Engineer: The target is ribose-phosphate pyrophosphokinase, or possibly one domain of it, and the binder is a nanobody.

Target sequence: MFELTYKDSYHVERTLKYEDYEALMLALSGCVTLPDTLYVTSLTFNGKEVYQGLVGDLYRFLSDTEFLHQN

Starting nanobody: QVQLVESGGGLVQPGGSLRLSCAASGFTDDFMTMYWVRQAPGKGPEWLSHMITGIGVIKYTDSVKGRFTISRDNAKNTLYLQMNSLKPDDTAVYYCVARPARNPGRYYWGQGTQVTVSS

Predicted structure:
Amino acid sequence: MFELTYKDSYHVERTLKYEDYEALMLALSGCVTLPDTLYVTSLTFNGKEVYQGLVGDLYRFLSDTEFLHQN
Amino acid sequence: QVQLVESGGGLVQPGGSLRLSCAASGFTDDFMTMYWVRQAPGKGPEWLSHMITGIGVIKYTDSVKGRFTISRDNAKNTLYLQMNSLKPDDTAVYYCVARPARNPGRYYWGQGTQVTVSS
């Protein structure tokens, strides 16, 4: 269970829940709901904090799982 | 100071087993992708397996699936690769690579450990 907390474009804190990794990835790939420039104030996995930062950086991190994208 | 140190390589006969270790230190986050990558003589790097630490997502390339197992000791911050049923074409330098979530364009490499499978 992932819980993602972010500030929307009106600076209101919102929390979304995702059942698993695949649900999180699907939500992040749809940038209409979570534009890349929004700031994630907390992402937890089973209650443990794992991430803070931009949505775009989180998506890039999770989506680039193959070594072929290395510099 | 970020550091990855591989160990556990060596000479082994076909059908044998080895366990590689990668001790990680100096990372400020627990949320990162850690990889095992190998490079055989005259070939480019080959991705074998990875783990997204903190959430436990694991993947393998088809050529090692069922023979190699990635794992991590969170208390020691050490990544492992258990290699079974080794074949001569598994001979390569094996590298540990880390990619932190907060700097996803940056890959940190260990020095590598040599694995030689030969009768």
């Amino acid at each position: 269970m992932f819980e993602l907390t972010y500030k929307d474009s009106y600076h209101v804190e919102r929390t979304l829940k995702y059942e698993d990794y695949e649900a999180l990835m699907l939500a992040l790939s749809g940038c209409v709901t979570l534009p890349d420039t929004l700031y994630v104030t907390s992402l937890t996995f089973n209650g443990k904090e794992v991430y803070q930062g931009l949505v775009g950086d989180l998506y890039r991190f999770l989506s680039d799982t193959e070594f072929l994208h290395q510099n | 100071q970020v550091q990855l140190v591989e160990s556990g390589g060596g000479l082994v006969q076909p059908g044998g087993s080895l366990r590689l270790s990668c001790a990680a230190s100096g990372f400020t986050d627990d949320f990162m992708t850690m990889y095992w990558v190998r490079q055989a003589p005259g070939k480019g790097p080959e991705w074998l397996s990875h783990m997204i630490t903190g959430i436990g997502v694991i993947k393998y390339t088809d050529s090692v699936k069922g023979r190699f197992t990635i794992s991590r000791d969170n208390a020691k911050n050490t990544l492992y690769l258990q290699m079974n049923s080794l074949k001569p074409d598994d001979t390569a330098v094996y590298y540990c690579v880390a990619r932190p979530a907060r700097n996803p364009g940056r890959y940190y490499w260990g020095q590598g450990t040599q694995v030689t499978v030969s009768s």

Where do they meet?

Analyst: On a largely hydrophobic patch of helices and strands. Every structure here is computed, and each change in binding reflects a model's assessment of the interface, not a measurement. Numbering runs sequentially along each chain, without an antibody scheme.

The binder's CDR1 loop lies against target V50, Y51 and F61, while CDR2 reaches target F2, Y21, F45, F61 and T65. CDR3 covers target Y51 and a stretch including F61, D64 and F67.

Engineer: The first candidate swaps T to I at position 33 in CDR1, where threonine only grazes target F61. Does it still hold onto the target as well as before?

Analyst: No, it is predicted to hold far less well, with no reliable pose. That faint contact doesn't explain the loss, though isoleucine may fit poorly among the present neighbours.

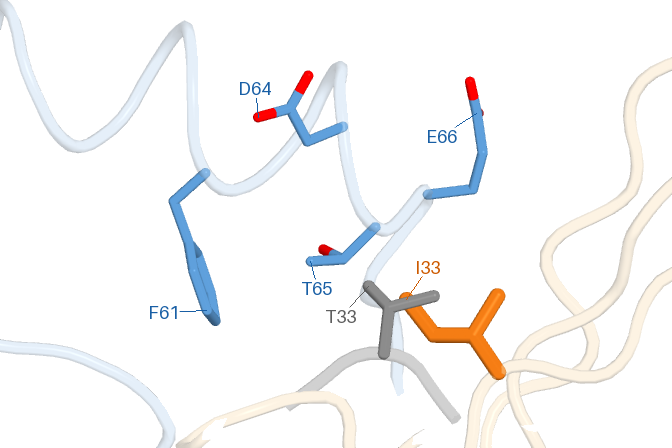
T to I at position 33, with the old side chain gray, the new one orange, and target F61, D64, T65 and E66 blue. These views use one predicted model apiece and draw its polar contacts as dashes; the discussion ignores those that don't recur across predictions.

Engineer: Next are I to V at position 52, P to I at 100 and Y to F at 107. I52 rests on target Y21 and F61, P100 brushes F61, and Y107 hydrogen-bonds to target D64 and touches F67. Does this improve complementarity?

Analyst: No, predicted binding worsens, and the placement is uncertain. Shortening binder I52, removing a rigid proline or losing the tyrosine hydroxyl could each be responsible.

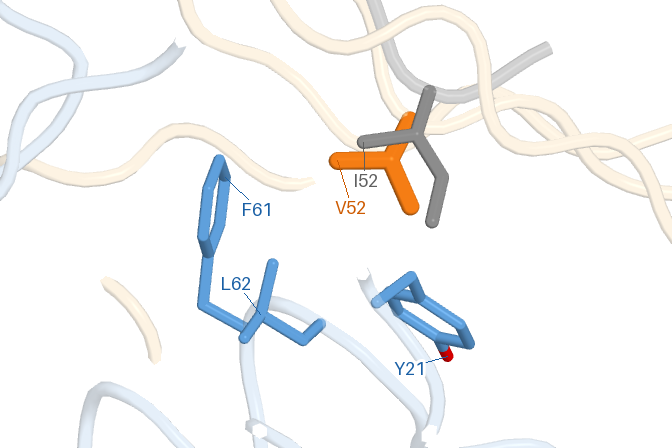
I to V at position 52, beside target Y21, F61 and L62.

Engineer: Binder I55, in CDR2, nestles against target F2, Y21 and F45. How does I to D at position 55 stack up against the starting design?

Analyst: Far behind it in predicted binding, with no dependable pose. Aspartate probably pays heavily for shedding water among three aromatic rings that cannot balance its charge.

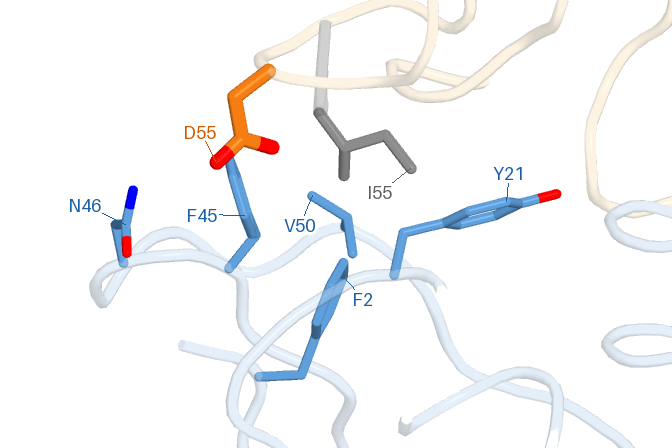
I to D at position 55, overlaid on the earlier pose with target F2, Y21 and F45.

Engineer: Take K to R at position 59, V to Y at 97 and A to L at 101. K59 skims target T65, V97 has no lasting contact, and A101 meets target Y51 and F61. Does this candidate hold on as well?

Analyst: No, its modelled hold is weaker and its position unclear. All three side chains grow, so crowding is plausible, but none can be singled out.

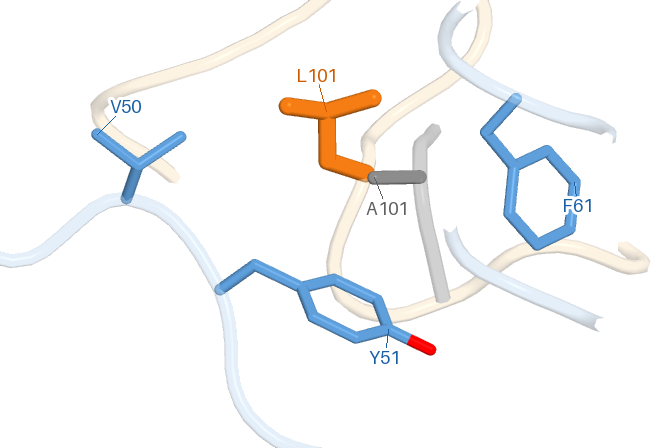
A to L at position 101, near target V50, Y51 and F61.

Engineer: Now F to V at position 31, T to Y at 33 and I to M at 55. F31 covers target V50, Y51 and F61, T33 grazes F61, and I55 sits in the target's aromatic cluster. Is the fit better?

Analyst: No, computed binding is much worse, and no convincing complex forms. Disturbing two hydrophobic contacts while adding a bulky ring may be too much at once.

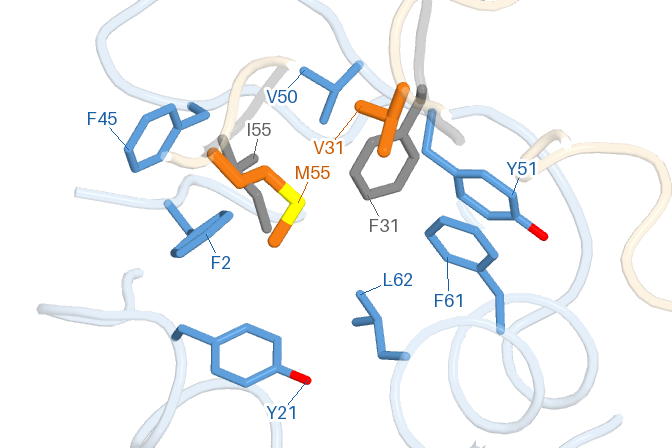
I to M at position 55 and F to V at 31, overlaid on the earlier pose with target Y21, F45, Y51 and F61.

Engineer: How does G to L at position 54 with A to M at 101 compare? G54 hardly reaches target F45 and V50, while A101 lies on target Y51 and F61.

Analyst: It is predicted to come out ahead, becoming the best design so far. Binder L54 rests on target V50, and M101 spans target Y51, D57 and F61. Binder T33 and I52 gain contact with target T65, though binder D30 loses its salt bridge to target K48, and binder F31 and W47 lose some packing. The added nonpolar surface probably outweighs those losses. Both swaps carry forward.

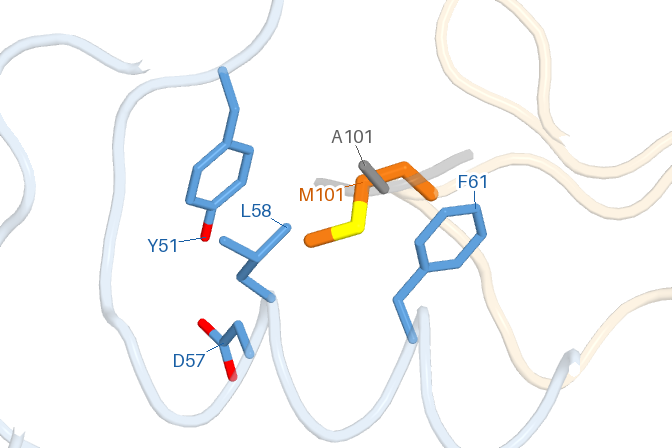
A to M at position 101, with target Y51, D57, L58 and F61.

Engineer: On that design come I to L at position 52, P to N at 100 and Y to W at 107. I52 now touches target Y21 and T65, P100 brushes target F61, and Y107 has no stable contact. Does the hold survive?

Analyst: No, it is expected to be far weaker, with no trustworthy pose. Altered branching at 52, a looser CDR3 or the larger ring might each contribute.

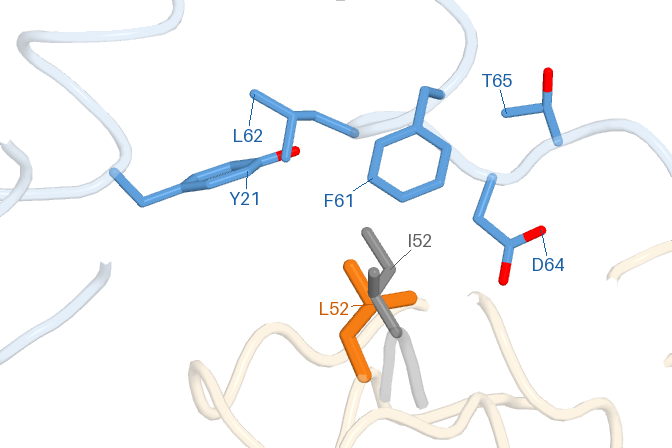
I to L at position 52, near target Y21, F61 and T65.

Engineer: Binder I52 and V57 both lean on target Y21. Do I to A at position 52 and V to T at 57 improve complementarity?

Analyst: No, predicted binding drops sharply, and the pose is unresolved. One swap removes carbon and the other adds polarity, probably leaving the target's tyrosine poorly covered.

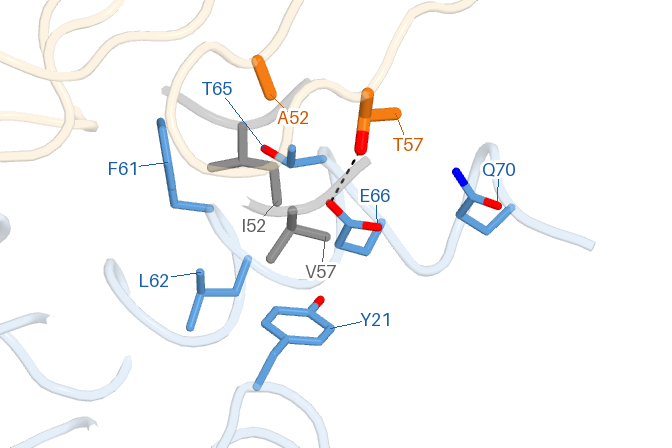
I to A at position 52 and V to T at 57, with target Y21, L62 and T65.

Engineer: How does F to Y at position 31 with H to Q at 50 stack up? F31 contacts target Y51, L58 and F61, and H50 meets target T65 and L68.

Analyst: Far behind the best design so far in the prediction, without a clear placement. A hydroxyl may be unwelcome in that hydrophobic spot, although losing the histidine could matter too.

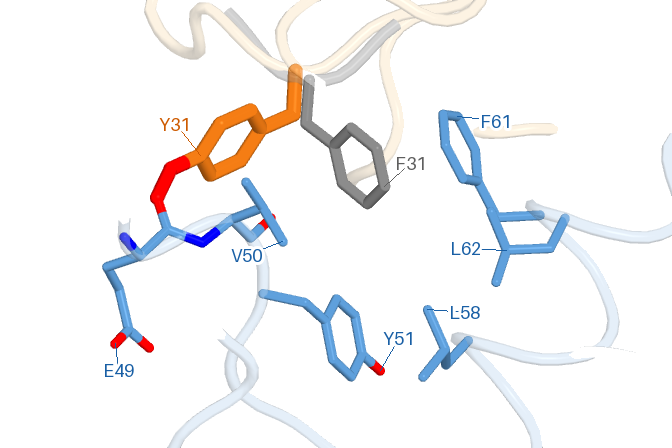
F to Y at position 31, among target Y51, L58 and F61.

Engineer: F to Y at position 31 returns, with I to L at 52 and R to M at 102. F31 and I52 pack as before, and R102 hydrogen-bonds to the backbone of target Q52. Does this hold as well?

Analyst: No, the computed hold is much poorer, with no settled pose. Methionine cannot replace that hydrogen bond. The other two swaps have each appeared in a losing candidate, which is suggestive but isolates neither.

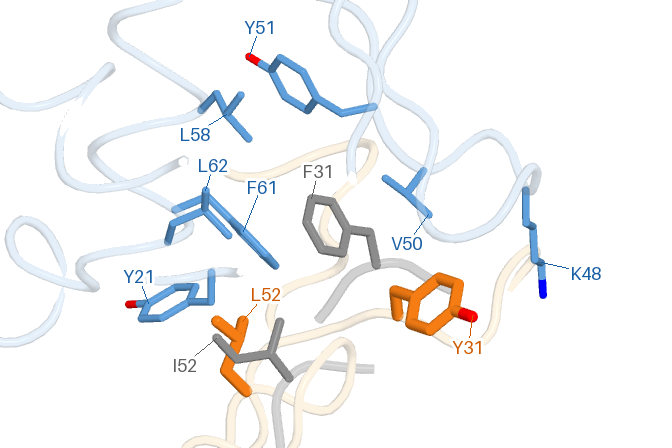
F to Y at position 31 and I to L at 52, with target Y21, Y51, L58 and F61.

Engineer: Binder G105, in CDR3, makes no consistent contact. Does G to D at position 105 improve the interface?

Analyst: No, predicted binding is essentially unchanged. Aspartate finds no steady partner either, and probably stays in water. The glycine is kept.

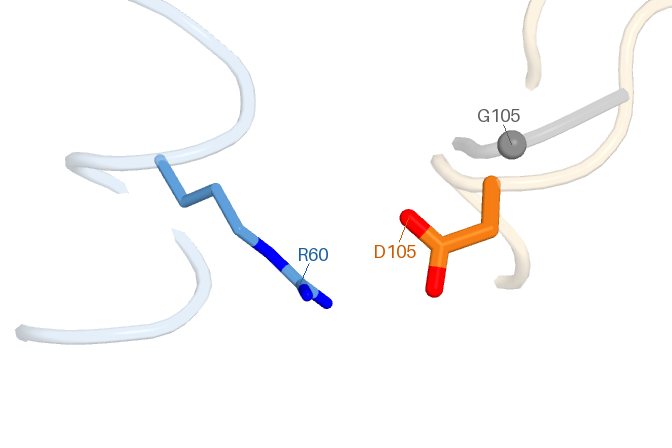
G to D at position 105, with target R60.

Engineer: Binder I55 now touches target F2, Y21, F45 and V50. Where does I to V at position 55 stand?

Analyst: Far behind on modelled binding, with no credible pose. Valine is still hydrophobic and only one carbon smaller, so this pocket apparently needs filling precisely.

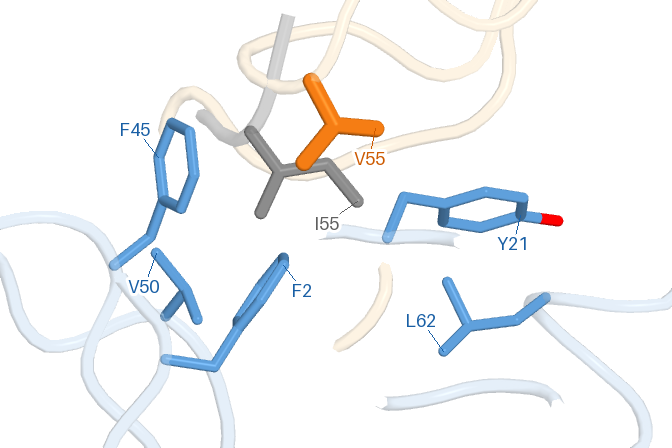
I to V at position 55, among target F2, Y21, F45 and V50.

Engineer: Consider F to L at position 31 and L to G at 54. F31 lies on target Y51, L58 and F61, and L54 on target V50. Does it still hold on?

Analyst: Yes, about as well, by prediction. The pose shifts, with L31 meeting target V50, Y51 and F61, and G54 only skimming target F45 and V50. Binder Y35, V37 and W47 pick up target F67, while binder T33 loses target T65 and I52 loses target Y21. These changes may cancel out. Neither swap is kept.

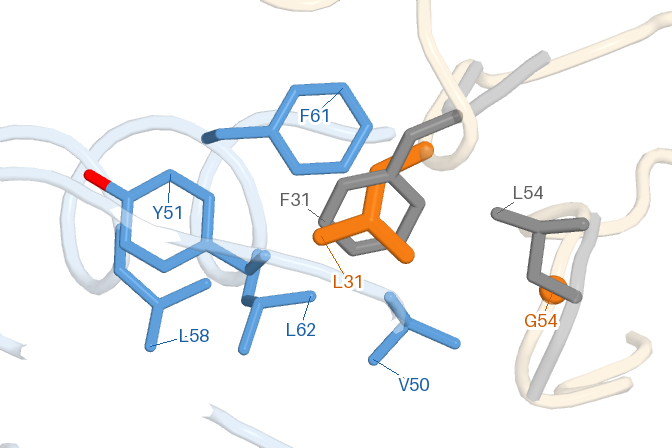
F to L at position 31 and L to G at 54, with target V50, Y51 and F61.

Engineer: Next, F to M at position 31 and K to Y at 59. F31 occupies the same hydrophobic patch, and K59 forms a salt bridge with target E66. Is complementarity better?

Analyst: No, binding is predicted to worsen greatly, and the placement is doubtful. Tyrosine lacks the charge for that bridge, and flexible methionine may replace the ring poorly.

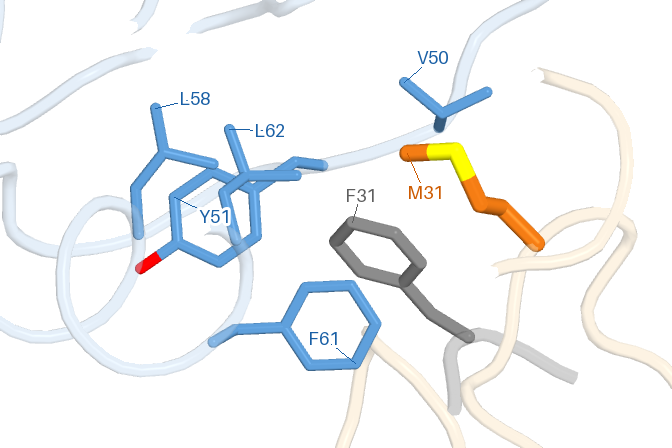
F to M at position 31, near target Y51, L58 and F61.

Engineer: What about I to Y at position 52, L to F at 54 and Y to T at 107? I52 contacts target Y21 and T65, L54 contacts target V50, and Y107 has no steady partner. How does it compare?

Analyst: Far behind in computed binding, with no reliable arrangement. Two new rings might overcrowd CDR2, though the swap at 107 cannot be excluded.

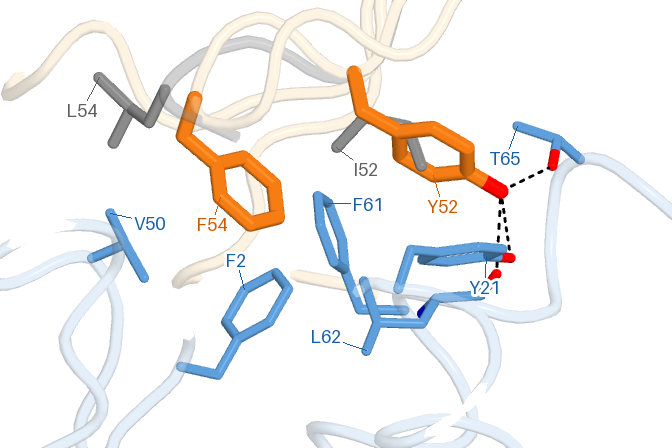
I to Y at position 52 and L to F at 54, with target Y21, V50 and T65.

Engineer: Now I to F at position 55, R to E at 99 and M to I at 101. I55 fills the aromatic pocket, and M101 spans target Y51, D57 and F61. R99 lies against target F61 and D64, hydrogen-bonding to T65 and the F61 backbone. Does this hold as well?

Analyst: No, its predicted hold is far weaker, and no firm pose emerges. Glutamate may repel target D64, phenylalanine may overfill the pocket, and isoleucine lacks methionine's reach.

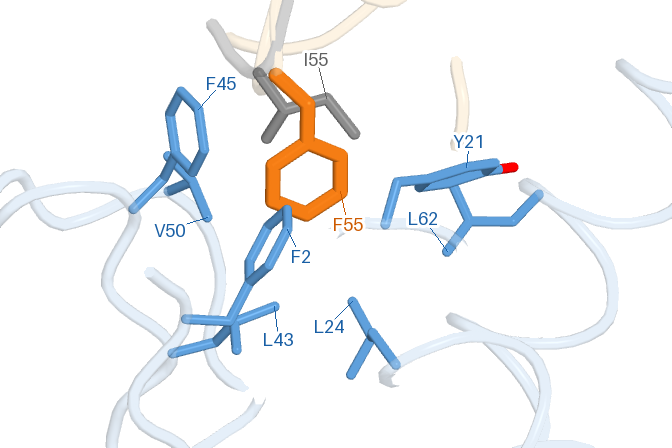
I to F at position 55, overlaid on the earlier pose with target F2, Y21, F45 and V50.

Engineer: Does R to Y at position 99 alone, replacing that arginine beside target F61, D64 and T65, improve complementarity?

Analyst: Yes, predicted binding improves, making this the best design so far. Y99 lies against target F61 and D64 and hydrogen-bonds to D64. The positive charge appears unnecessary, and a neutral, more hydrophobic side chain may be easier to bury here.

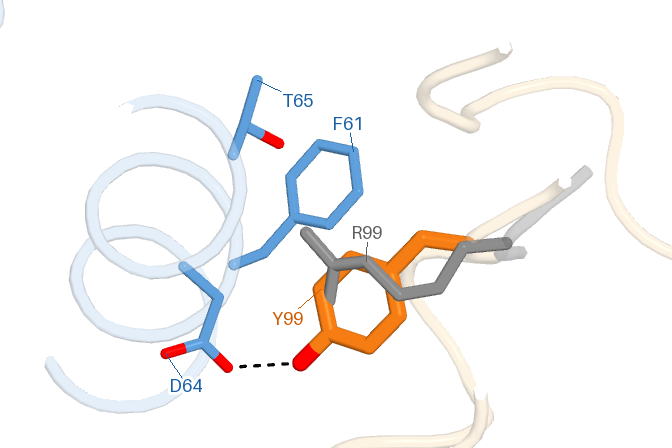
R to Y at position 99, with target F61, D64 and T65.

Engineer: Keeping Y99, add P to W at position 100, M to I at 101 and R to E at 102. P100 grazes target F61, M101 covers target Y51, D57, L58 and F61, and R102 bonds to the target's Q52 backbone. How does that stack up?

Analyst: Far behind, the prediction says, with no definite pose. Three adjacent swaps could reshape CDR3, and glutamate cannot donate arginine's hydrogen bond.

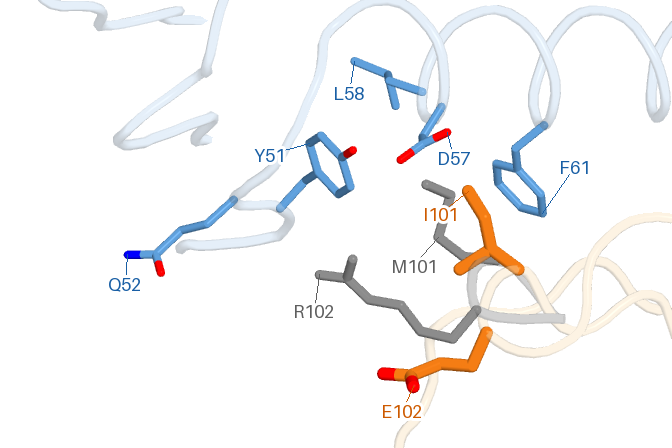
M to I at position 101 and R to E at 102, overlaid on the earlier pose with target Y51, Q52, D57 and F61.

Engineer: Take T to I at position 33, H to S at 50 and Y to L at 99. T33 and H50 touch target T65, the threonine with a hydrogen bond, and Y99 engages target F61 and D64. Does this candidate hold on as well?

Analyst: Yes, and it is predicted to hold even better, so all three swaps stay. I33 rests on target F61 and T65, S50 on target L68, and L99 on target D64. Binder Y35 and K59 gain hydrogen bonds to target D64 and T65 respectively, and binder I52 reaches target L62. Isoleucine at 33 did badly alone in the starting design, so its surroundings seem decisive. Smaller residues at 50 and 99 may make room for it, but no single swap can take the credit.

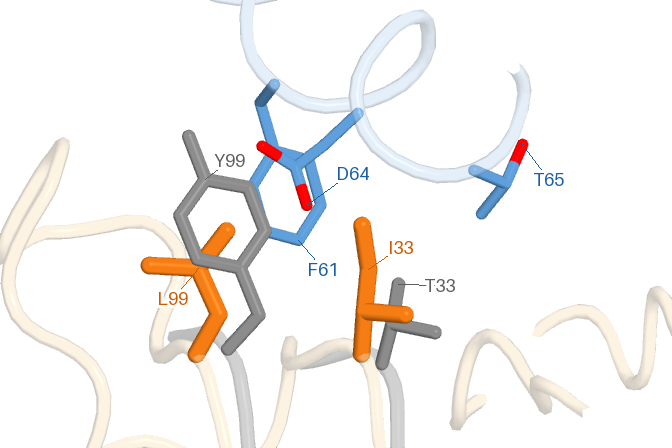
T to I at position 33 and Y to L at 99, with target F61, D64 and T65.

Engineer: Which design is best overall?

Analyst: That one, with predicted binding far better than at the start. It carries T to I at position 33, H to S at 50, G to L at 54, R to L at 99 and A to M at 101.

Final nanobody: QVQLVESGGGLVQPGGSLRLSCAASGFTDDFMIMYWVRQAPGKGPEWLSSMITLIGVIKYTDSVKGRFTISRDNAKNTLYLQMNSLKPDDTAVYYCVALPMRNPGRYYWGQGTQVTVSS

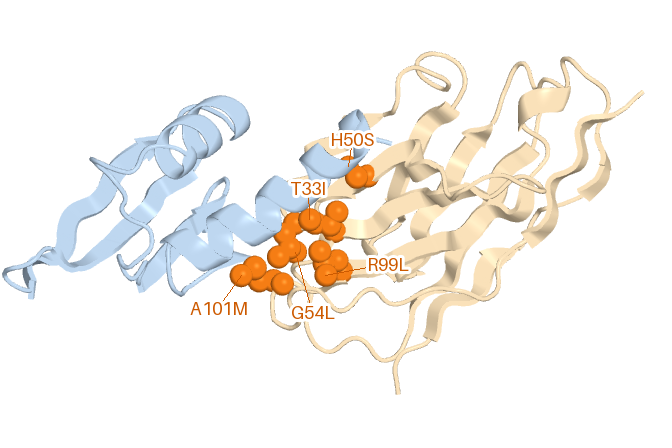
The final complex, with the target pale blue, the binder pale orange and side chains that differ from the start as orange spheres.

Engineer: What does this target want from a binder?

Analyst: The predictions favor closely fitted hydrophobic side chains. The clearest case is binder I55 against target F2, Y21 and F45. Binder I52 and V57 cover target Y21, while binder F31, I33 and M101 surround target F61. Binder L54 adds contact with target V50, although glycine there with leucine at 31 does about as well.

At binder position 99, the predictions favor a neutral residue, either tyrosine or, alongside I33 and S50, leucine. Polar partners complete the interface, with binder Y35 and Y107 bonding to target D64, and binder K59 to target T65 and E66.

They argue against shortening binder I55 or making it acidic. Less certainly, since these swaps come in groups, they disfavor replacing I52 or P100, tyrosine at 31, and isoleucine at 101. Position 33 is best judged together with its neighbours, because the same side chain can lose in one setting and belong to the best design in another.